The starting design is a 71-residue, three-helix minibinder against an antibiotic biosynthesis monooxygenase family protein from Bradyrhizobium.

Target: MKQLYSPMTGPSAGVSIARRSAIGMLGATIAMAKVSSLDEAYSQPLTPNGAEMINQKSTSEKTLSEITGAGGLLVVAQWKAREGQAEAVTAILRRFLPQAQSEPGVKMFLISRGKDDPGQFLFYELFADEAAFAAHQGSTHFKTLIAEQALPLLSTRERAQYTLL

Starting design: SLPPMTQEEKLELAIYIEEAMDEFARLEEAGELTEEENQDYIDEHRRLFYILVNAPRADGGSDAEILSIFT

In silico complex, binder last:
């Protein structure tokens, strides 16, 4: 294992995390103290594993005019899954997609897998405005499926924003 | 059920997570992670993200700007 920081403990992962930049070290110490006190709460899942209803097809009834006629914020994201994680990411995204498509401020939401690279993912997300995008990032399904479950499985993430003409 | 976090605490946790993600992506690309280290990373970061997104803000504010670090 390549160590960019001086080793203080055994596991490289723990050592790497503990030796962040000065800003990260101080903040990580405060945040890690809160994390340590919350381990019991996290180890008891508070949300059900429950299947999400796949009955979200009604949101696909938007007309082309409704999608394109009032402008919008287009977000294009590209993910690369860590080695061996492409199927796990896909399964999470299949649960996520119908919920994202049901958000009131989402005009269009497409997720595609690389035709020649199953670890690549393309997001094509059209929001009504900036507030809709903020609501998307604050949603329960974003927090649970994207932030908690999917992001740790990624090696790279790229994002660009565009104003819809 | 999680105790509140300030915006500063959440930002510092988010920066910590993001820097760890970058470090582990680099180590993976270099072939320098064992299977055990890789799994430990995933388990730890899922726990940290759970706390980041589920702890309420002490000021009642939104986490959208903090989560933009990752998306």
């Amino acid at each position: 294992m390549k160590q960019l920081y001086s080793p203080m403990t055994g596991p490289s992962a723990g050592v790497s995390i503990a030796r962040r930049s000065a800003i990260g070290m101080l903040g990580a110490t405060i945040a890690m103290a809160k994390v340590s006190s919350l381990d019991e709460a996290y180890s008891q899942p508070l949300t059900p594993n429950g299947a999400e209803m796949i009955n979200q097809k009604s949101t696909s009834e938007k007309t082309l005019s409704e999608i394109t006629g009032a402008g919008g914020l287009l977000v294009v994201a590209q993910w690369k899954a860590r080695e061996g994680q492409a199927e796990a990411v896909t399964a999470i995204l299949r649960r996520f997609l119908p919920q994202a498509q049901s958000e009131p401020g989402v005009k269009m939401f497409l997720i595609s897998r690389g035709k020649d690279d199953p670890g690549q993912f393309l997001f094509y997300e059209l929001f009504a405005d900036e507030a809709a995008f903020a609501a998307h990032q604050g949603s329960t399904h974003f927090k649970t499926l994207i932030a908690e479950q999917a992001l740790p499985l990624l090696s790279t993430r790229e994002r660009a924003q565009y104003t819809l003409l | 059920s999680l105790p509140p976090m300030t915006q500063e605490e959440k930002l510092e946790l988010a920066i910590y997570i993001e820097e760890a993600m970058d470090e582990f992506a680099r180590l993976e690309e270099a072939g320098e992670l064992t299977e055990e280290e890789n799994q430990d990373y995933i388990d730890e970061h899922r726990r940290l993200f759970y706390i980041l997104v589920n702890a309420p803000r002490a000021d009642g504010g939104s986490d959208a700007e903090i989560l933009s670090i990752f998306t």

The binder's opening loop lies against target Lys34 and Leu38, and its first helix reaches target Arg82. The second helix covers the patch around target Pro152, while the tail meets target Gln137, Arg157 and Arg159. Below, residues belong to the binder unless marked as the target's. All structures and outcomes here are computed, not measured.

## Candidate 1: E12N and F70Y

Problem: Do E12N and F70Y improve predicted binding?

Solution: No, they are a large regression. Asn12 gives up a faint touch on target Gly27 and Ile30. Tyr70 still rests on target Leu151 but loses its backbone hydrogen bond to target Arg157. The added hydroxyl may suit this spot poorly, though either mutation could be responsible.

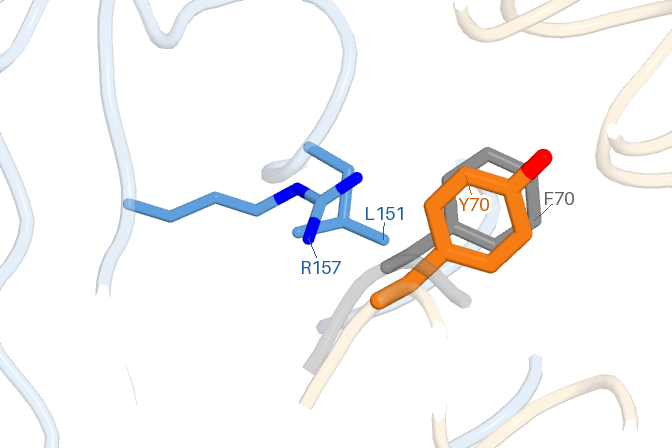
F70Y beside target Leu151 and Arg157, with the old side chain gray, the new one orange and target residues blue. Dashes in these pictures mark polar contacts in a single prediction; a bond that most other predictions lack is treated as absent in the text.

## Candidate 2: L2V

Problem: True or false: L2V is expected to bind better than the current lead, still the starting design.

Solution: False, they tie. Valine meets target Leu38 from the opening loop as leucine does, so a smaller hydrophobic side chain seems sufficient. Leu2 stays.

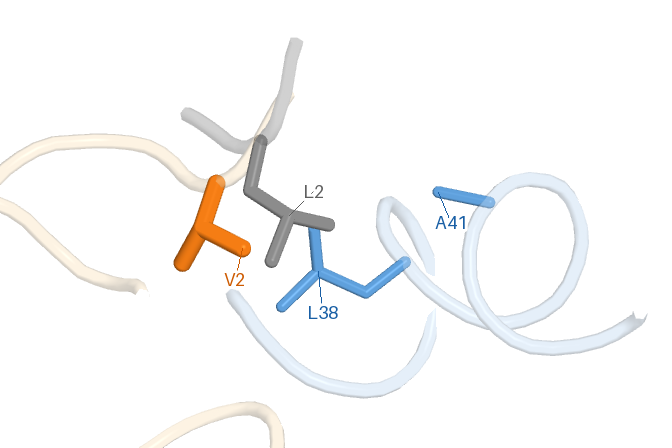
L2V near target Leu38 and Ala41.

## Candidate 3: I42E

Problem: Does I42E make the modelled complex less stable?

Solution: No, stability is about the same. In the second helix, Glu42 keeps isoleucine's contact with target Leu153, reaches target Arg82 and hydrogen-bonds to target Gln85. However, Glu28 loses its salt bridge to that arginine, perhaps cancelling the gain. Ile42 stays.

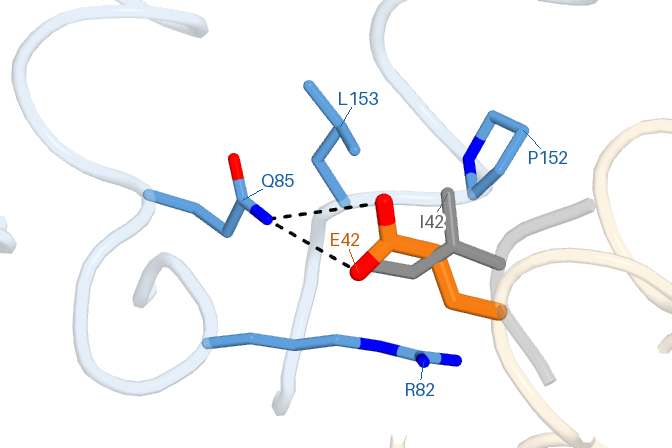
I42E among target Arg82, Gln85, Pro152 and Leu153.

## Candidate 4: L13F and F49Y

Problem: Would L13F and F49Y leave predicted binding unaffected?

Solution: No, it drops. Phe13 still touches target Ala31, and Tyr49 keeps target Ala147, Glu148, Leu151 and Pro152. The binder shifts and Glu9 leaves target Ile30, but the contacts offer no clear explanation.

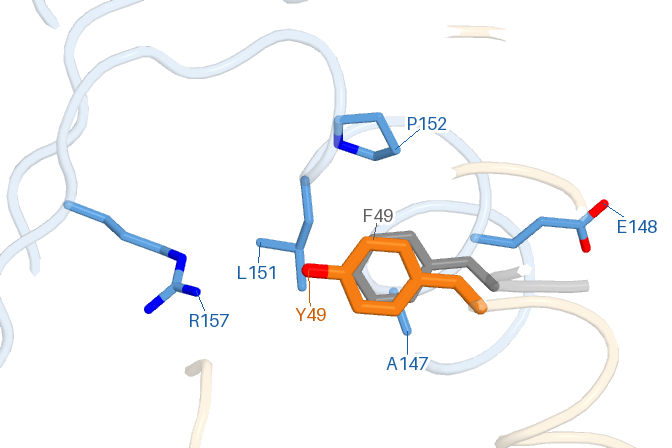
F49Y with target Ala147, Glu148, Leu151 and Pro152.

## Candidate 5: E28R and E37Q

Problem: Up, down or flat: where do E28R and E37Q send predicted binding?

Solution: Down, sharply. Glu28 forms a salt bridge with target Arg82 and a hydrogen bond with the backbone of target Glu83, while Arg28 only grazes them. Position 37 has no lasting contact either way, so placing one positive charge beside another is the likelier cause.

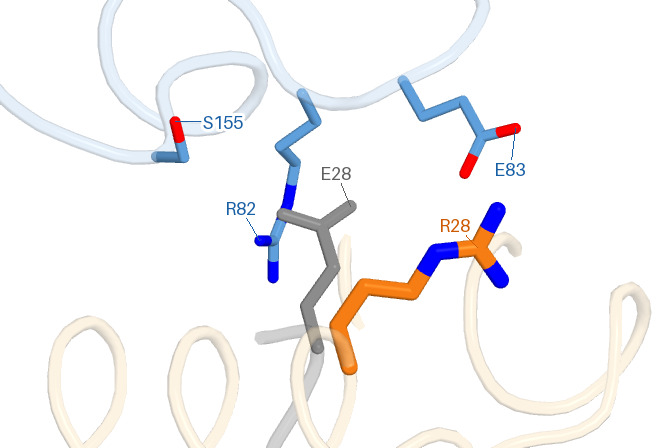
E28R near target Arg82, Glu83 and Ser155.

## Candidate 6: A25S

Problem: Is A25S predicted to bind better or worse than the current lead?

Solution: Better. In the first helix, Ala25 simply rests against target Ser155. Serine adds a hydroxyl with little bulk, and hydrogen-bonds to that residue's backbone and to target Arg82. These bonds apparently outweigh losses elsewhere, including Asn38's bond to the same arginine. This candidate becomes the current lead.

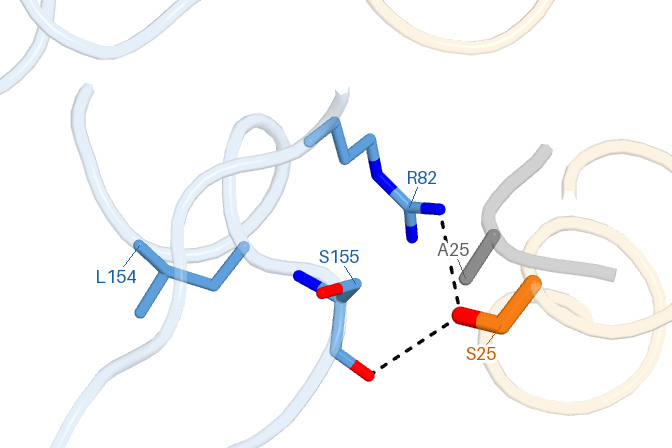
A25S beside target Arg82, Leu154 and Ser155.

## Candidate 7: E23W and S68Q

Problem: Are E23W and S68Q an improvement in computed binding?

Solution: No, a regression. Position 23 has no stable contact before or after. Gln68 hydrogen-bonds to target Gln137, which serine only brushes, but the binder shifts and Ser25 loses its bond to target Arg82, which may contribute to the decline.

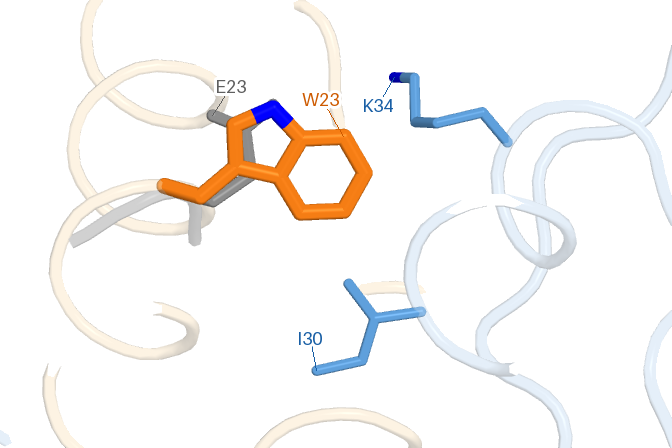
E23W with target Ile30 and Lys34, the old binder overlaid on the new pose.

## Candidate 8: Y16W and E37V

Problem: True or false: Y16W with E37V would beat the current lead in predicted binding.

Solution: False, it underperforms. Trp16 trades tyrosine's contact with target Ser21 for target Ile23, Gly24 and Gly27, and Val37 newly reaches target Pro11. The added packing does not explain the drop.

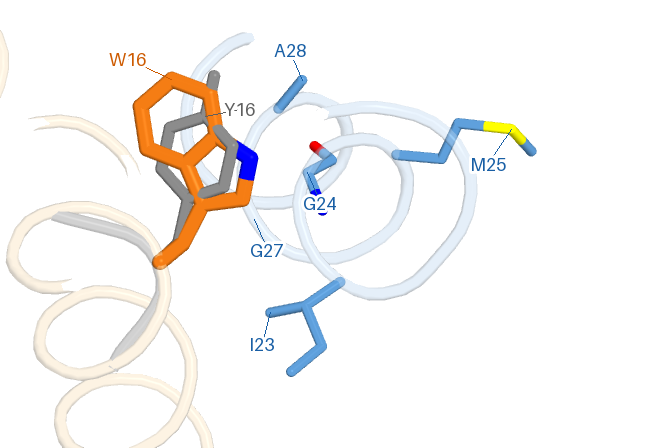
Y16W near target Ile23, Gly24 and Gly27, the old binder overlaid on the new pose.

## Candidate 9: D40E

Problem: Does D40E destabilize the modelled association?

Solution: No, it is about as stable. Neither acid holds onto the target from this second-helix position, and the charge is unchanged, which plausibly explains the tie. Asp40 stays.

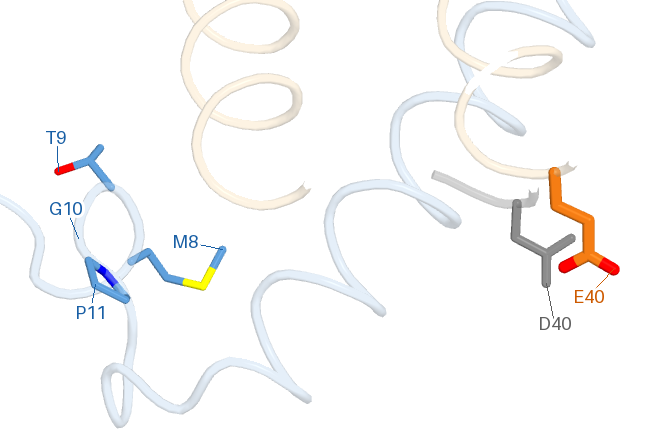
D40E with target Met8 through Pro11.

## Candidate 10: F24A

Problem: Is it true that F24A leaves predicted binding unaffected?

Solution: Yes, essentially. Removing the ring nearly ends this position's contact with target Arg82, and Asn38 replaces Ser25 as a hydrogen-bond partner for that arginine. The ring seems dispensable, but the current lead stands.

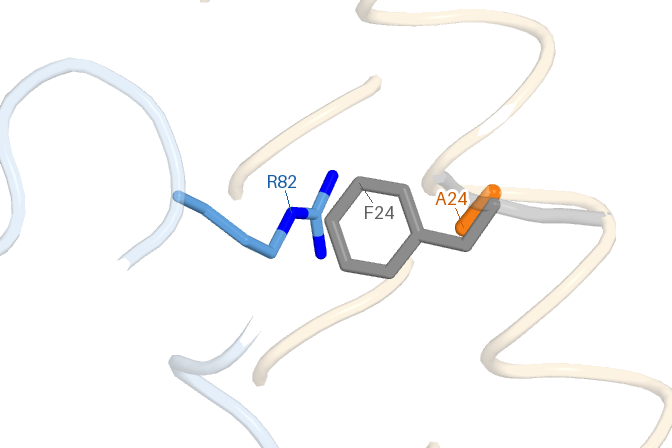
F24A beside target Arg82, the old binder overlaid on the new pose.

## Candidate 11: A20L and F24Q

Problem: Up, down or flat: how do A20L and F24Q affect computed binding?

Solution: Up. Gln24 lies against target Arg82 as phenylalanine does, and adds a hydrogen bond. An amide can accept a bond from arginine, making this the likelier source of the gain, since position 20 makes no lasting contact either way. Neither is tested alone, and both join the current lead.

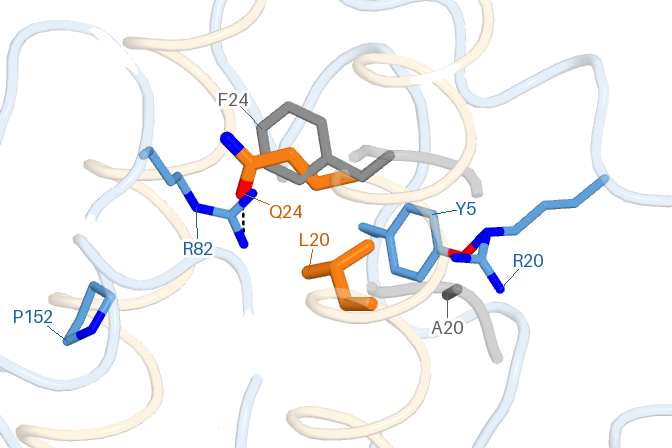
F24Q and A20L with target Tyr5, Arg20, Arg82 and Pro152.

## Candidate 12: I66V and S68D

Problem: Should we expect better or worse binding with I66V and S68D?

Solution: Better, by prediction. In the third helix, Ser68 only skims target Gln137 and Arg159, whereas Asp68 hydrogen-bonds to the first and forms a salt bridge with the second. Position 66 remains off the interface. Neutral Gln68 in candidate 7 lacks that bridge, so charge may matter, although each comes with another mutation. I66V and S68D both carry forward.

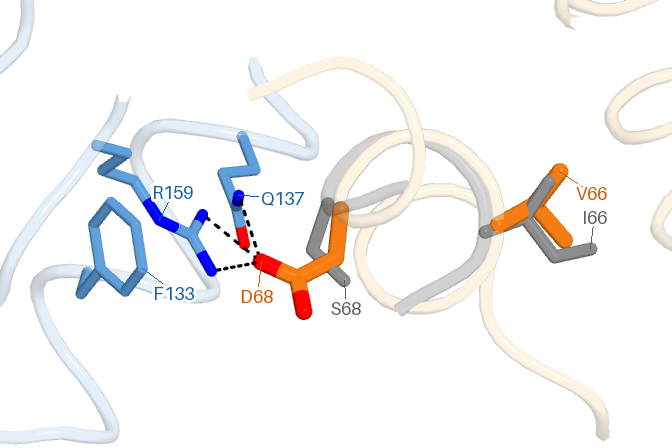
S68D and I66V with target Phe133, Gln137 and Arg159.

## Candidate 13: E9A and L67M

Problem: Do E9A and L67M improve modelled binding?

Solution: No, it regresses. Met67 preserves leucine's contact with target Phe142, but Ala9 loses glutamate's packing against target Ile30 and Lys34 and its salt bridge to the lysine. The opening loop also loses contacts with target Lys34 and Leu38, suggesting that Glu9 helps anchor this end.

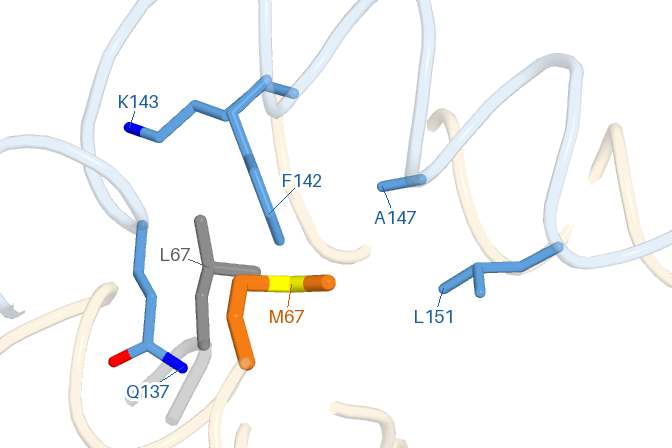
L67M near target Gln137, Phe142 and Lys143.

## Candidate 14: E28D and L67V

Problem: True or false: E28D with L67V is predicted to outperform the current lead.

Solution: False, it falls far short. Asp28 keeps the negative charge but loses the salt bridge to target Arg82, probably because it is one carbon shorter. Val67 retains contact with target Phe142 and adds target Gln137, though it may share the blame.

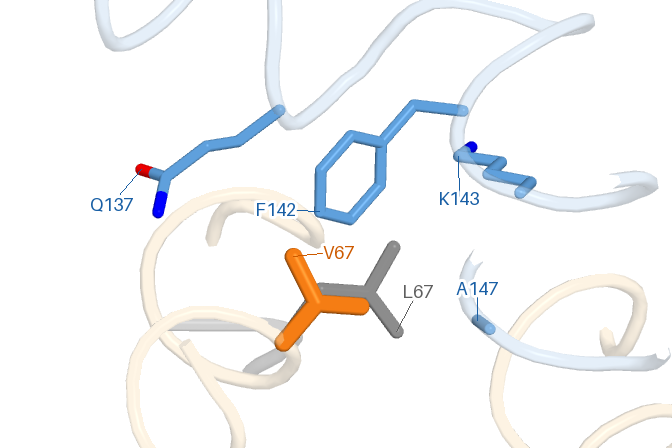
L67V near target Gln137, Phe142, Lys143 and Ala147.

## Candidate 15: H45N and F49V

Problem: Do H45N and F49V make the predicted complex less stable?

Solution: Yes, much less. Asn45 still meets target Pro152. Phe49 spans target Ala147, Leu151 and Pro152, while Val49 reaches only target Ala147 and Glu148. Poorer coverage of this hydrophobic patch is a plausible cause, and Arg47 also loses its salt bridge to target Asp39.

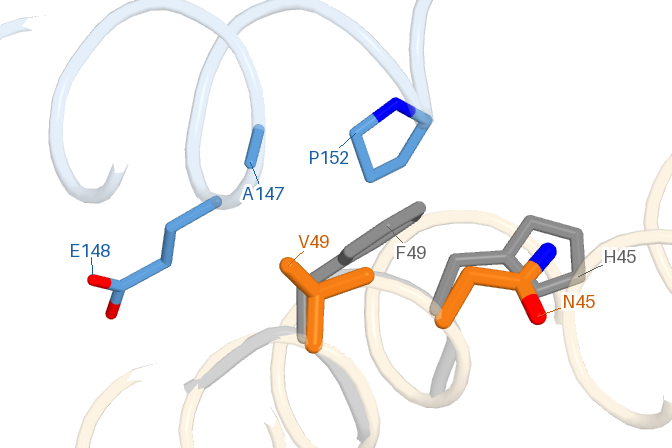
F49V and H45N with target Ala147, Glu148 and Pro152, the old binder overlaid on the new pose.

## Candidate 16: M5L and L27K

Problem: Would M5L and L27K leave computed binding unchanged?

Solution: Yes, essentially. Leu5 settles against target Ala31 and Lys34, which methionine hardly reaches, and Lys27 drops a glancing contact with target Ser16. Pro4 loses its backbone hydrogen bond to target Lys34, so gains and losses may balance. Neither mutation is kept.

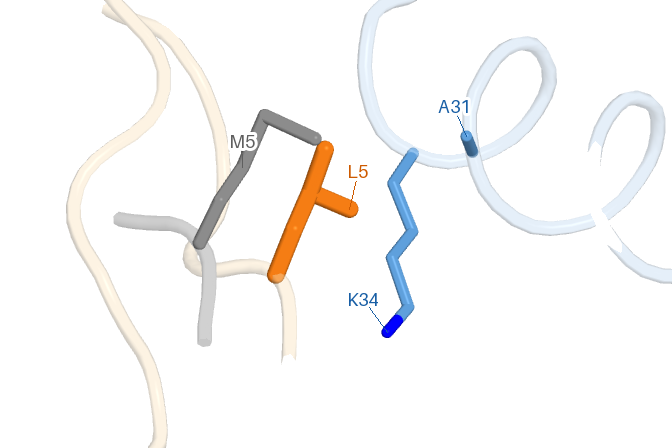
M5L beside target Ala31 and Lys34.

## The resulting design

The best design is candidate 12, carrying A20L, F24Q, A25S, I66V and S68D. It is predicted to bind far better than the start, with a confidently modelled interface.

Final design: SLPPMTQEEKLELAIYIEELMDEQSRLEEAGELTEEENQDYIDEHRRLFYILVNAPRADGGSDAEVLDIFT

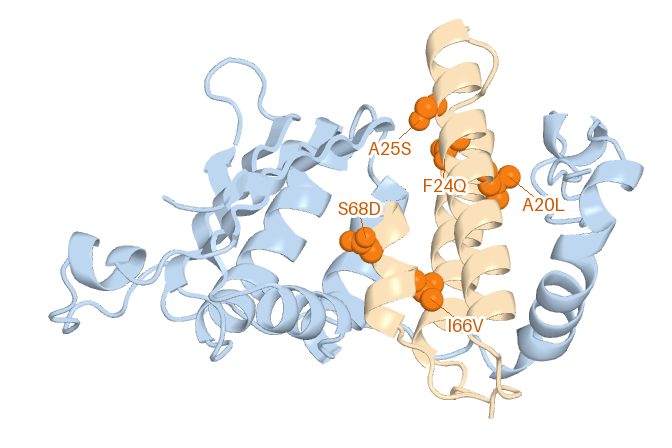
The final complex, with the target pale blue, the binder pale orange and side chains that differ from the start as orange spheres.

## What this target wants

The predictions favor polar partners around target Arg82: glutamine at binder position 24, serine at 25 and glutamate at 28. Of these, only serine's benefit is isolated by a single mutation. They also favor acids facing other positive charges, with Asp68 at target Arg159 and Glu9 at target Lys34. For the hydrophobic patch around target Leu151, they favor phenylalanine at 49 and 70.

The changes to avoid are inferred from paired mutations: reversing or shortening Glu28, removing the acid at 9, shrinking Phe49, putting tyrosine at 49 or 70, and placing tryptophan at 16 or 23. Positions 2, 5, 27, 40 and 42 tolerate the substitutions tried. Extra contacts alone do not reliably improve predicted binding, which seems to depend more on matching the target's charges with side chains long enough to reach them.